Side-chain replacements in a minibinder against a bacterial ferredoxin-type protein

The target is a bacterial 4Fe-4S ferredoxin-type domain-containing protein: MNKKQKKALKESIKHWERMLKPENWQGRESPLGVHCLCCMTFVFCEGCPIQQYTEKTDCYGTPYYDAEEAWAVKDKAIFNKHGKKMVKLMKKILKEDY

The starting design is a helical minibinder of 79 residues: QSFREAVEDQRKFYPDAVDYILDHFDRIEDFVLRNAPSARDINDLLRRVYTFLRDDLGVSELTAIEIIFTLRRVLHRLQ

Modelled complex:
């Protein structure tokens, strides 16, 4: 990964970790793309570290959509379950420097 | 499900983007329908829509990105 990709991935990890803190539940940040530096940096998924790792666009093959749906229906427990998986995936991508 | 109905369903996520799409619905839908057959995938189509929003409709960068994220959700649901 280049500097742009690493920065975007690191900031996305921080974004998801903030949402998982109980005091930040449904606060200023949401799972929507406008709150994610990966999505804002790679709007069309080209060069996105997650897309390059999963070989799928739009966060398919990740826990993203399960977490987003749980957030939309205000299910904190299910959101935390899939959000933690999302953080684990992104940290794995960062460690492997794919 | 119609394109208009699928856009309306996104209002809880992107209310301002949905309002813009519906205010300009005929132009945006026409552009999407004209360009979809030649697009390689949804993201290729959305890149063309982004250029259209920015260059032809004069939409700000942030608003155009929110519209693109809204349309991505719509197009995946209509597949």
């Amino acid at each position: 990964m280049n500097k742009k990709q690493k920065k975007a991935l690191k900031e996305s990890i921080k974004h998801w970790e903030r949402m998982l803190k109980p005091e930040n539940w449904q606060g200023r940040e949401s799972p929507l793309g406008v709150h994610c530096l990966c999505c804002m940096t790679f709007v069309f998924c080209e060069g996105c570290p997650i897309q390059q790792y999963t070989e799928k666009t739009d966060c398919y093959g990740t826990p993203y959509y399960d977490a987003e749906e749980a957030w939309a229906v205000k299910d904190k427990a299910i959101f935390n379950k899939h959000g933690k998986k999302m953080v684990k995936l992104m940290k794995k991508i960062l460690k492997e420097d794919y | 499900q119609s394109f208009r109905e699928a856009v309306e369903d996104q209002r809880k996520f992107y209310p301002d983007a949905v309002d813009y799409i519906l205010d300009h619905f005929d132009r945006i839908e026409d552009f999407v329908l004209r360009n979809a057959p030649s697009a390689r995938d949804i993201n290729d189509l959305l890149r063309r829509v982004y250029t259209f929003l920015r260059d032809d409709l004069g939409v700000s960068e942030l608003t155009a990105i929110e519209i693109i994220f809204t349309l991505r959700r719509v197009l995946h649901r209509l597949q």

The site centers on the target's stretch from Leu32 to Glu46. The binder's first helix and following loop meet target Leu32 and Val34, and its third helix surrounds target Phe44. Its fourth helix lies along target Gly33, Val34, Cys39, Met40 and Val43 and reaches Asp58, Tyr60 and Glu68. All structures are computed, and every binding outcome is judged from those models, with nothing measured.

The first mutant is Arg72Leu + Arg73Lys. Binder Arg72 forms a salt bridge with target Asp58 and a hydrogen bond to the Val43 backbone, while Arg73 pairs with target Glu68. Predicted binding is essentially unchanged, and the starting design remains the running best. Lys73 keeps its salt bridge, but Leu72 only rests against Asp58. New links from binder Lys12 to target Glu69 and binder Asn43 to target Asp58 may offset the loss.

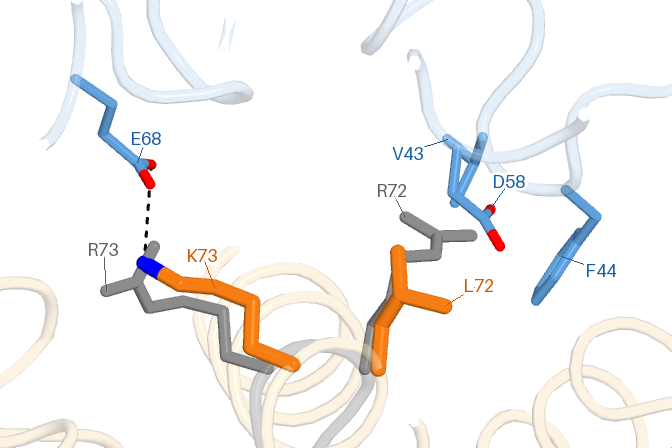
Arg72Leu + Arg73Lys near target Val43, Asp58 and Glu68, with old side chains in gray, new ones in orange and target residues in blue. Throughout, dashed lines are the polar contacts of just the one model drawn; the text goes by what most predictions agree on, which may be fewer bonds.

In Glu29Arg + His76Arg, binder Glu29 has no lasting target contact, whereas His76 hydrogen-bonds to target Asp58 and Tyr60. Predicted binding again stays about level, and neither replacement is kept. Arg29 is also out of contact, and Arg76 lies against Tyr60 without the hydrogen bonds, which suggests that they are dispensable here.

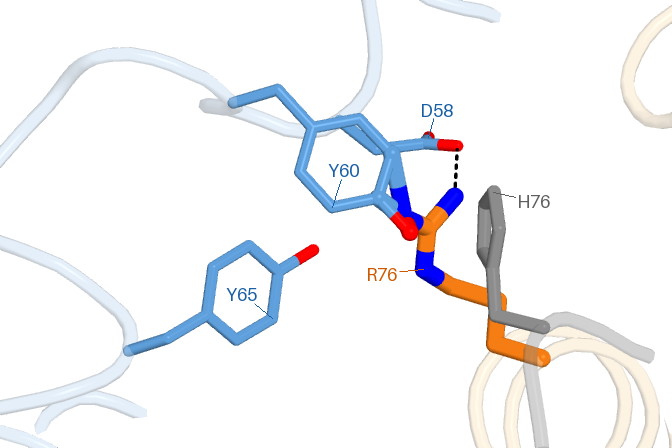
His76Arg beside target Asp58, Tyr60 and Tyr65.

Asn43Glu + Phe69Tyr alters binder Asn43, which touches target Phe44, and Phe69, which covers target Gly33, Val34, Cys39, Met40 and Val43. This mutant is a poorer predicted binder and has no reliable docked structure. The added hydroxyl may crowd a largely nonpolar patch, or the glutamate may be repelled by nearby target Asp58 and Glu46.

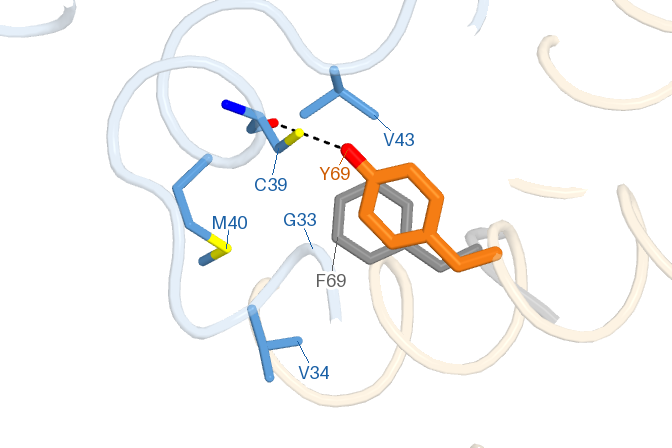
Phe69Tyr among target Gly33, Val34, Cys39, Met40 and Val43.

Next comes Tyr14Phe + Asn43Tyr + Leu46Arg. Binder Tyr14 sits on target Leu32 and Val34 and hydrogen-bonds to the Gly33 backbone, while Asn43 and Leu46 flank target Phe44. The combination is expected to reduce affinity. Its placement is uncertain, but it removes a hydroxyl and puts bulk and charge beside Phe44, and any of these could be costly.

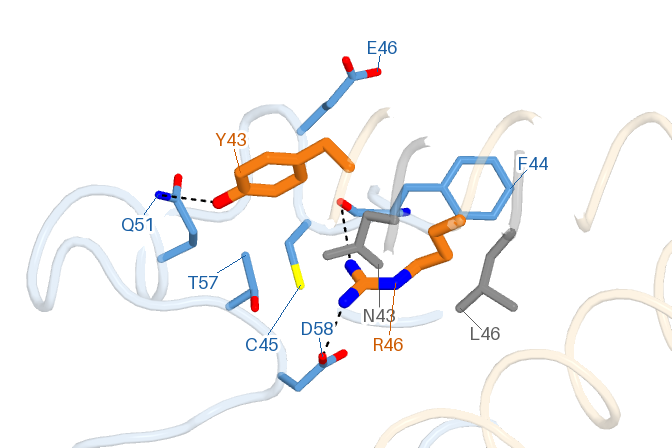
Asn43Tyr and Leu46Arg near target Phe44, Glu46 and Asp58.

Asn43Phe + Arg47Trp changes two binder residues that contact target Phe44, with Arg47 also forming a salt bridge to target Glu46. Predicted binding is reduced, and the model settles on no clear arrangement. Aromatic rings might seem natural partners for Phe44, but there may be too little room for them, and tryptophan cannot preserve the charge pair.

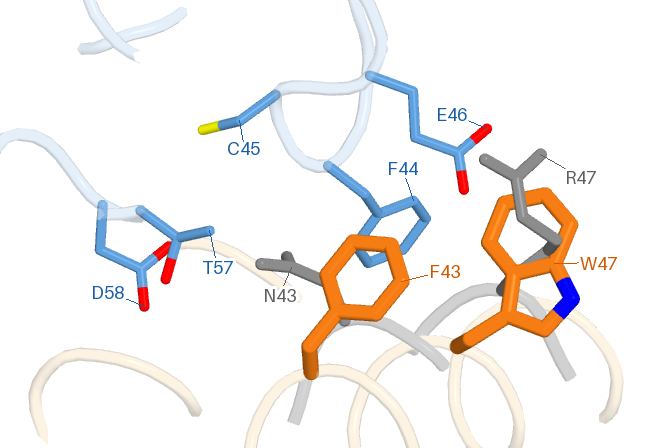
Asn43Phe + Arg47Trp around target Phe44, Glu46 and Thr57.

In Lys12Pro + Leu62Phe + Arg72Lys, binder Lys12 has no consistent partner, Leu62 grazes target Met40, and Arg72 engages target Asp58 and the Val43 backbone. The mutant is a better predicted binder and becomes the running best. Phe62 now leans on Met40, Lys72 retains the arginine's interactions, and Pro12 stays clear of the target. Binder Asn43 gains a hydrogen bond to Asp58, while Glu66 leaves target Val34. Fuller packing on the methionine could help, though the three replacements cannot be separated.

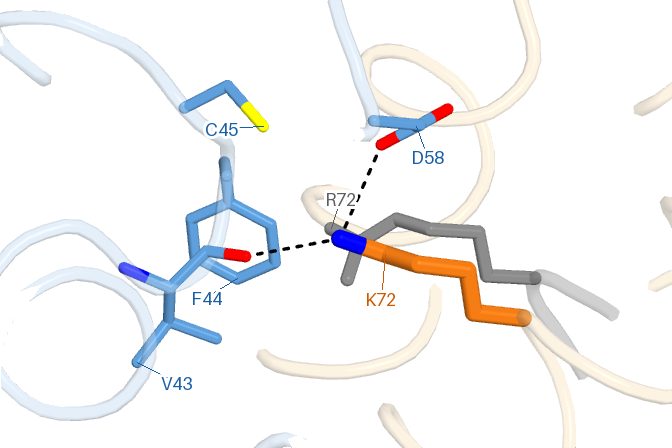
Arg72Lys next to target Val43, Phe44 and Asp58.

Phe25Ile + Phe69His pairs a replacement away from the interface, at binder Phe25, with one at the ring spanning the target's Gly33 to Val43 patch. It is predicted to weaken binding greatly, and no dependable complex emerges. Histidine offers less nonpolar surface, and the smaller isoleucine could disturb the binder's own packing, but the cause is unresolved.

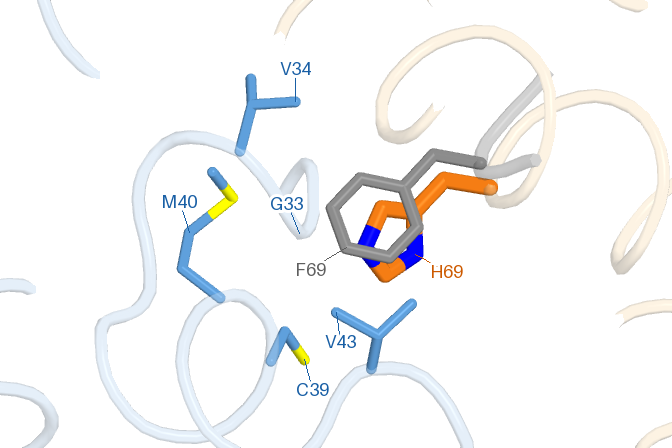
Phe69His facing target Gly33, Val34, Cys39, Met40 and Val43.

Phe52Leu + Ser60Glu + Phe69His changes the same ring along with two binder residues that make no regular target contact. Predicted binding is reduced. His69 reaches only target Gly33 and Cys39, giving up Val34, Met40 and Val43, while Leu52 and Glu60 remain off the interface. In this setting, histidine seems to lose packing without gaining a polar bond in return.

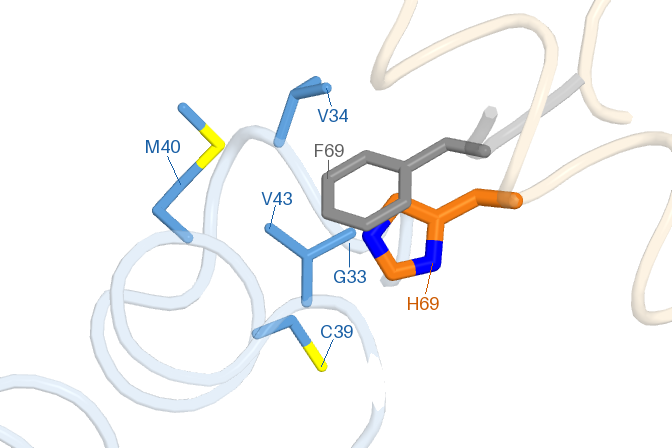
Phe69His with target Gly33, Cys39 and neighboring Val34, Met40 and Val43.

Phe62Tyr + Phe69Leu + Arg73Lys acts on the binder's fourth helix, at its contacts with target Met40, the Gly33 to Val43 patch and Glu68, respectively. The result is a poorer predicted binder whose contacts cannot be assigned with confidence. Lys73 was tolerated in the first mutant, so suspicion falls more on the new hydroxyl at 62 or the loss of the flat ring at 69.

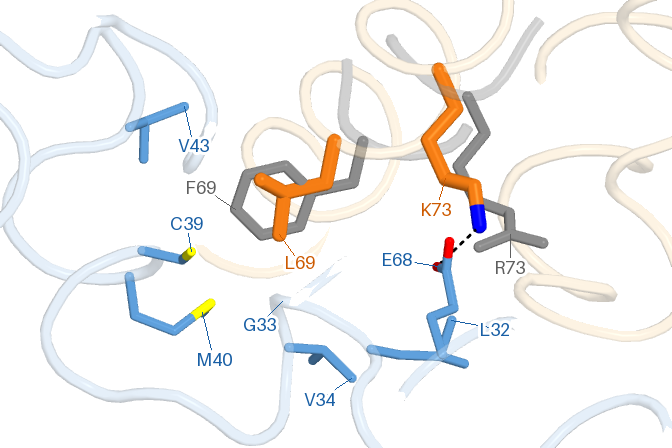
Phe69Leu and Arg73Lys near target Val34, Cys39, Met40 and Glu68.

Tyr14Glu + Asn43Asp replaces the binder's ring on target Leu32 and Val34 and its amide that touches target Phe44 and hydrogen-bonds to Asp58. This pair is expected to reduce affinity sharply, and it yields no trustworthy pose. Glutamate is probably a poor cover for hydrophobic side chains, while aspartate would face the like charge of Asp58.

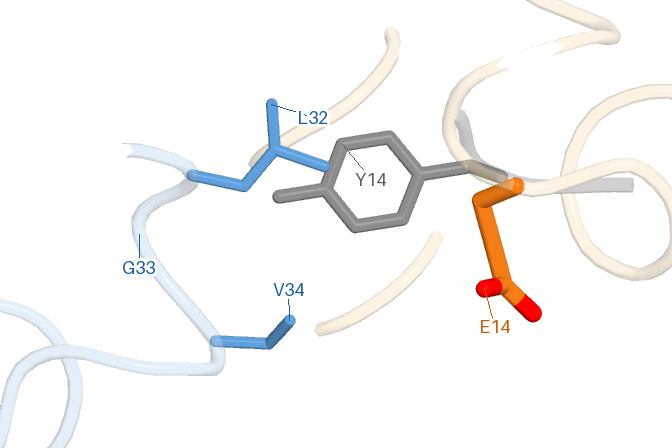
Tyr14Glu, laid onto the earlier design's pose, beside target Leu32, Gly33 and Val34.

In Leu46Trp + Phe62Trp + Arg73Asp, the outgoing binder residues contact target Phe44, Met40 and Glu68, in that order. Predicted binding is greatly reduced, leaving the binding geometry undefined. Asp73 would turn attraction to Glu68 into repulsion, and either tryptophan may be too large for its place.

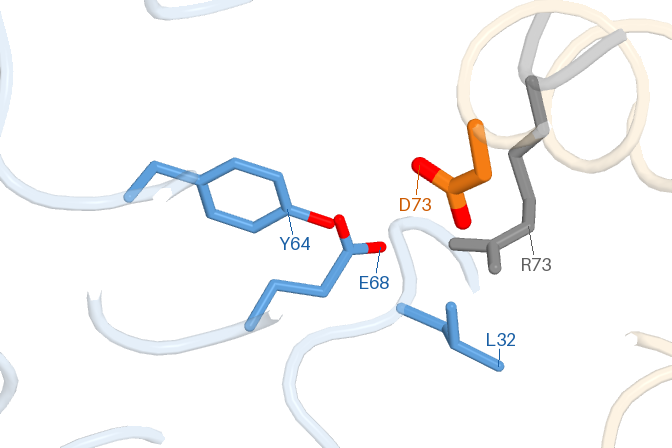
Arg73Asp near target Leu32, Tyr64 and Glu68.

Leu46Thr + Phe62Leu shrinks the binder side chains resting on target Phe44 and Met40. It is predicted to strengthen binding and takes over as the running best. Thr46 only brushes Phe44 and Leu62 has no stable contact, so the phenylalanine at 62 is evidently not essential. Binder Ile68 now meets Phe44, and Asn43 trades its bond to target Asp58 for one to the Phe44 backbone, also touching Thr57. Binder Lys72 loses its bond to the target's Val43 backbone but keeps its salt bridge. The smaller side chains may let the helices settle more closely around Phe44.

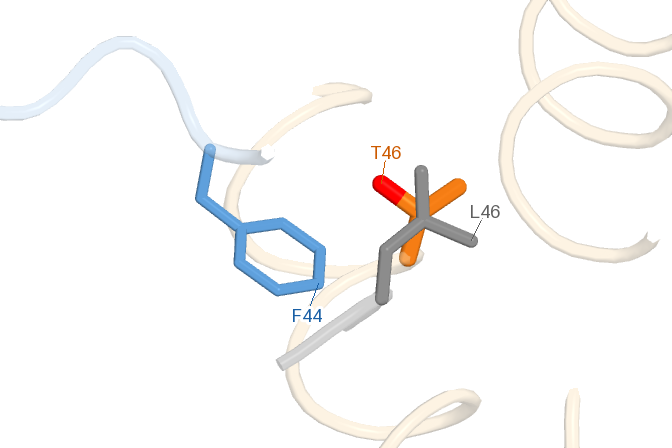
Leu46Thr beside target Phe44.

Thr46Leu + Phe69His restores leucine where binder Thr46 skims target Phe44 and replaces the ring over the target's Gly33 to Val43 patch. This is a much poorer predicted binder, with no convincing docked model. Leucine may undo the new fit around Phe44, although its effect cannot be told apart from the histidine's.

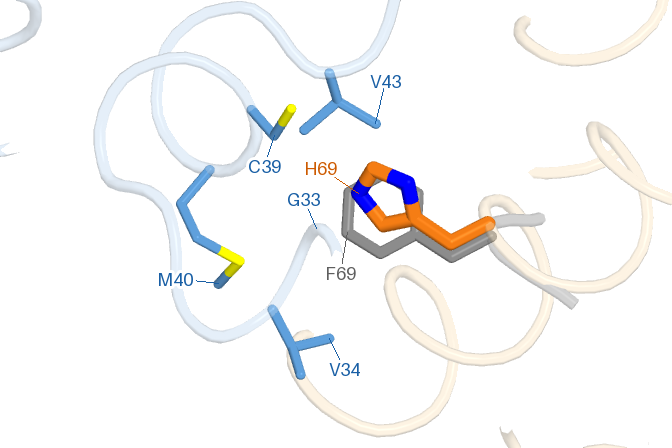
Phe69His against target Gly33, Val34, Cys39, Met40 and Val43.

Gln10Ser + Phe69His combines that ring replacement with one at binder Gln10, in the first helix, which has no persistent target contact. Predicted binding is greatly improved, making this the running best. His69 lies on target Gly33, Val34 and Cys39 and hydrogen-bonds to the Cys39 backbone, a bond that phenylalanine's side chain cannot make. Ser10 stays out of contact, but binder Pro12 now meets target Trp71, and Phe13 touches target Ser30 and bonds to it through its own backbone. Binder Tyr14 loses its bond to Gly33. Since the other His69 mutants fared poorly, the histidine probably pays off only in a suitable setting, perhaps supplied by Ser10 and Thr46.

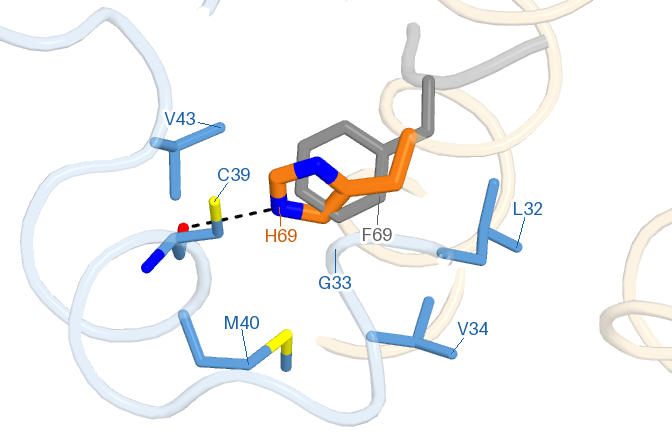
Phe69His amid target Leu32, Gly33, Val34 and Cys39.

Asp41His + Ile65Asn + Glu66Lys alters binder Asp41, at the fringe of target Thr57, Ile65, which lies on target Met40 and Val43, and Glu66, which touches target Val34. The set is expected to reduce affinity substantially, and the binder's position becomes uncertain. A polar asparagine on two hydrophobic residues is a plausible cause, though the charge changes may contribute.

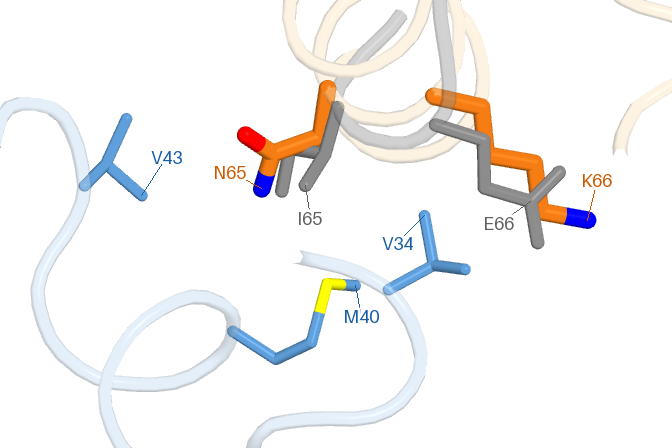
Ile65Asn and Glu66Lys near target Val34, Met40 and Val43.

His69Phe + Lys72Arg returns two binder positions to their starting residues, replacing the histidine bonded to the target's Cys39 backbone and the lysine paired with target Asp58. Predicted binding is greatly reduced. Phe69 regains target Met40 and Val43, and Arg72 bonds to the Val43 backbone again. However, the Cys39 bond disappears, along with the links from binder Pro12 to target Trp71 and from Phe13 to target Ser30 and Pro31. Ser10 is still present, so it cannot deliver the gain regardless of positions 69 and 72. Richer local packing apparently does not make up for losing that bond and the first helix's extra contacts.

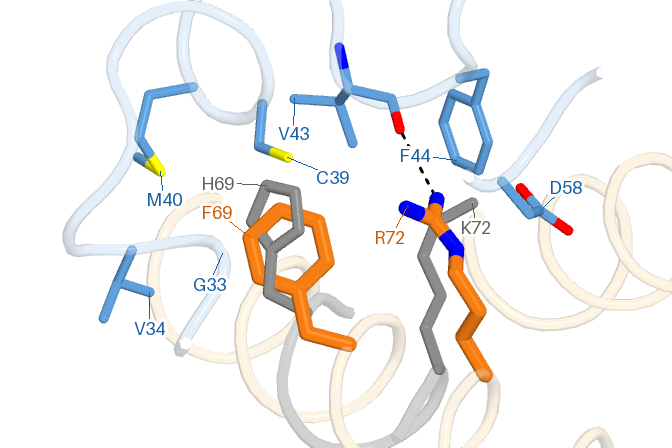
His69Phe + Lys72Arg with target Cys39, Met40, Val43 and Asp58.

The overall best carries Gln10Ser + Lys12Pro + Leu46Thr + Phe69His + Arg72Lys. It is a far better predicted binder than the starting design, with a confidently modelled interface: QSFREAVEDSRPFYPDAVDYILDHFDRIEDFVLRNAPSARDINDLTRRVYTFLRDDLGVSELTAIEIIHTLKRVLHRLQ

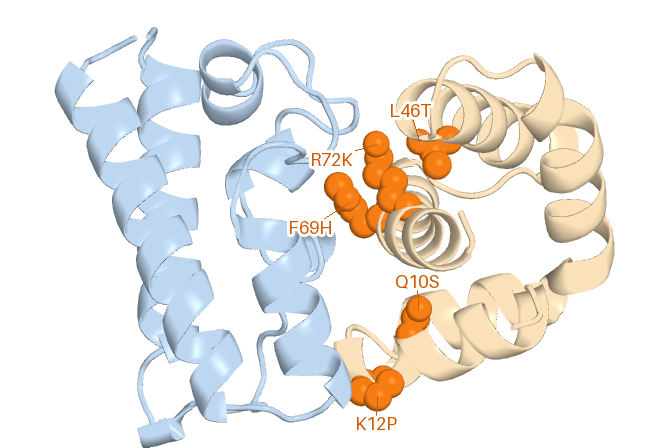
The whole final complex, with the target in pale blue, the binder in pale orange and side chains that differ from the start as orange spheres.

Every mutant combines replacements, so preferences at single positions are inferences. The predictions favor aromatic cover of target Leu32 and Val34 by binder Phe13 and Tyr14, with Pro12 against target Trp71, and a hydrophobic Ile65 on target Met40 and Val43. Around target Phe44 they favor binder Asn43, Arg47, Tyr50 and Ile68, with a small residue at 46. At binder position 69, histidine bonded to the target's Cys39 backbone does best, but only in the design that also has Ser10, Thr46 and Lys72. Phenylalanine is the safer choice in the other settings tried.

The target's acidic edge suits positive binder residues, with Lys72 facing Asp58, Arg73 facing Glu68 and Arg77 facing Glu69, although the charge at 72 and the hydrogen bonds of His76 appear negotiable. The predictions argue against acidic residues at binder positions 14, 43 and 73, added bulk at 43, 46 and 47, and a polar residue at 65.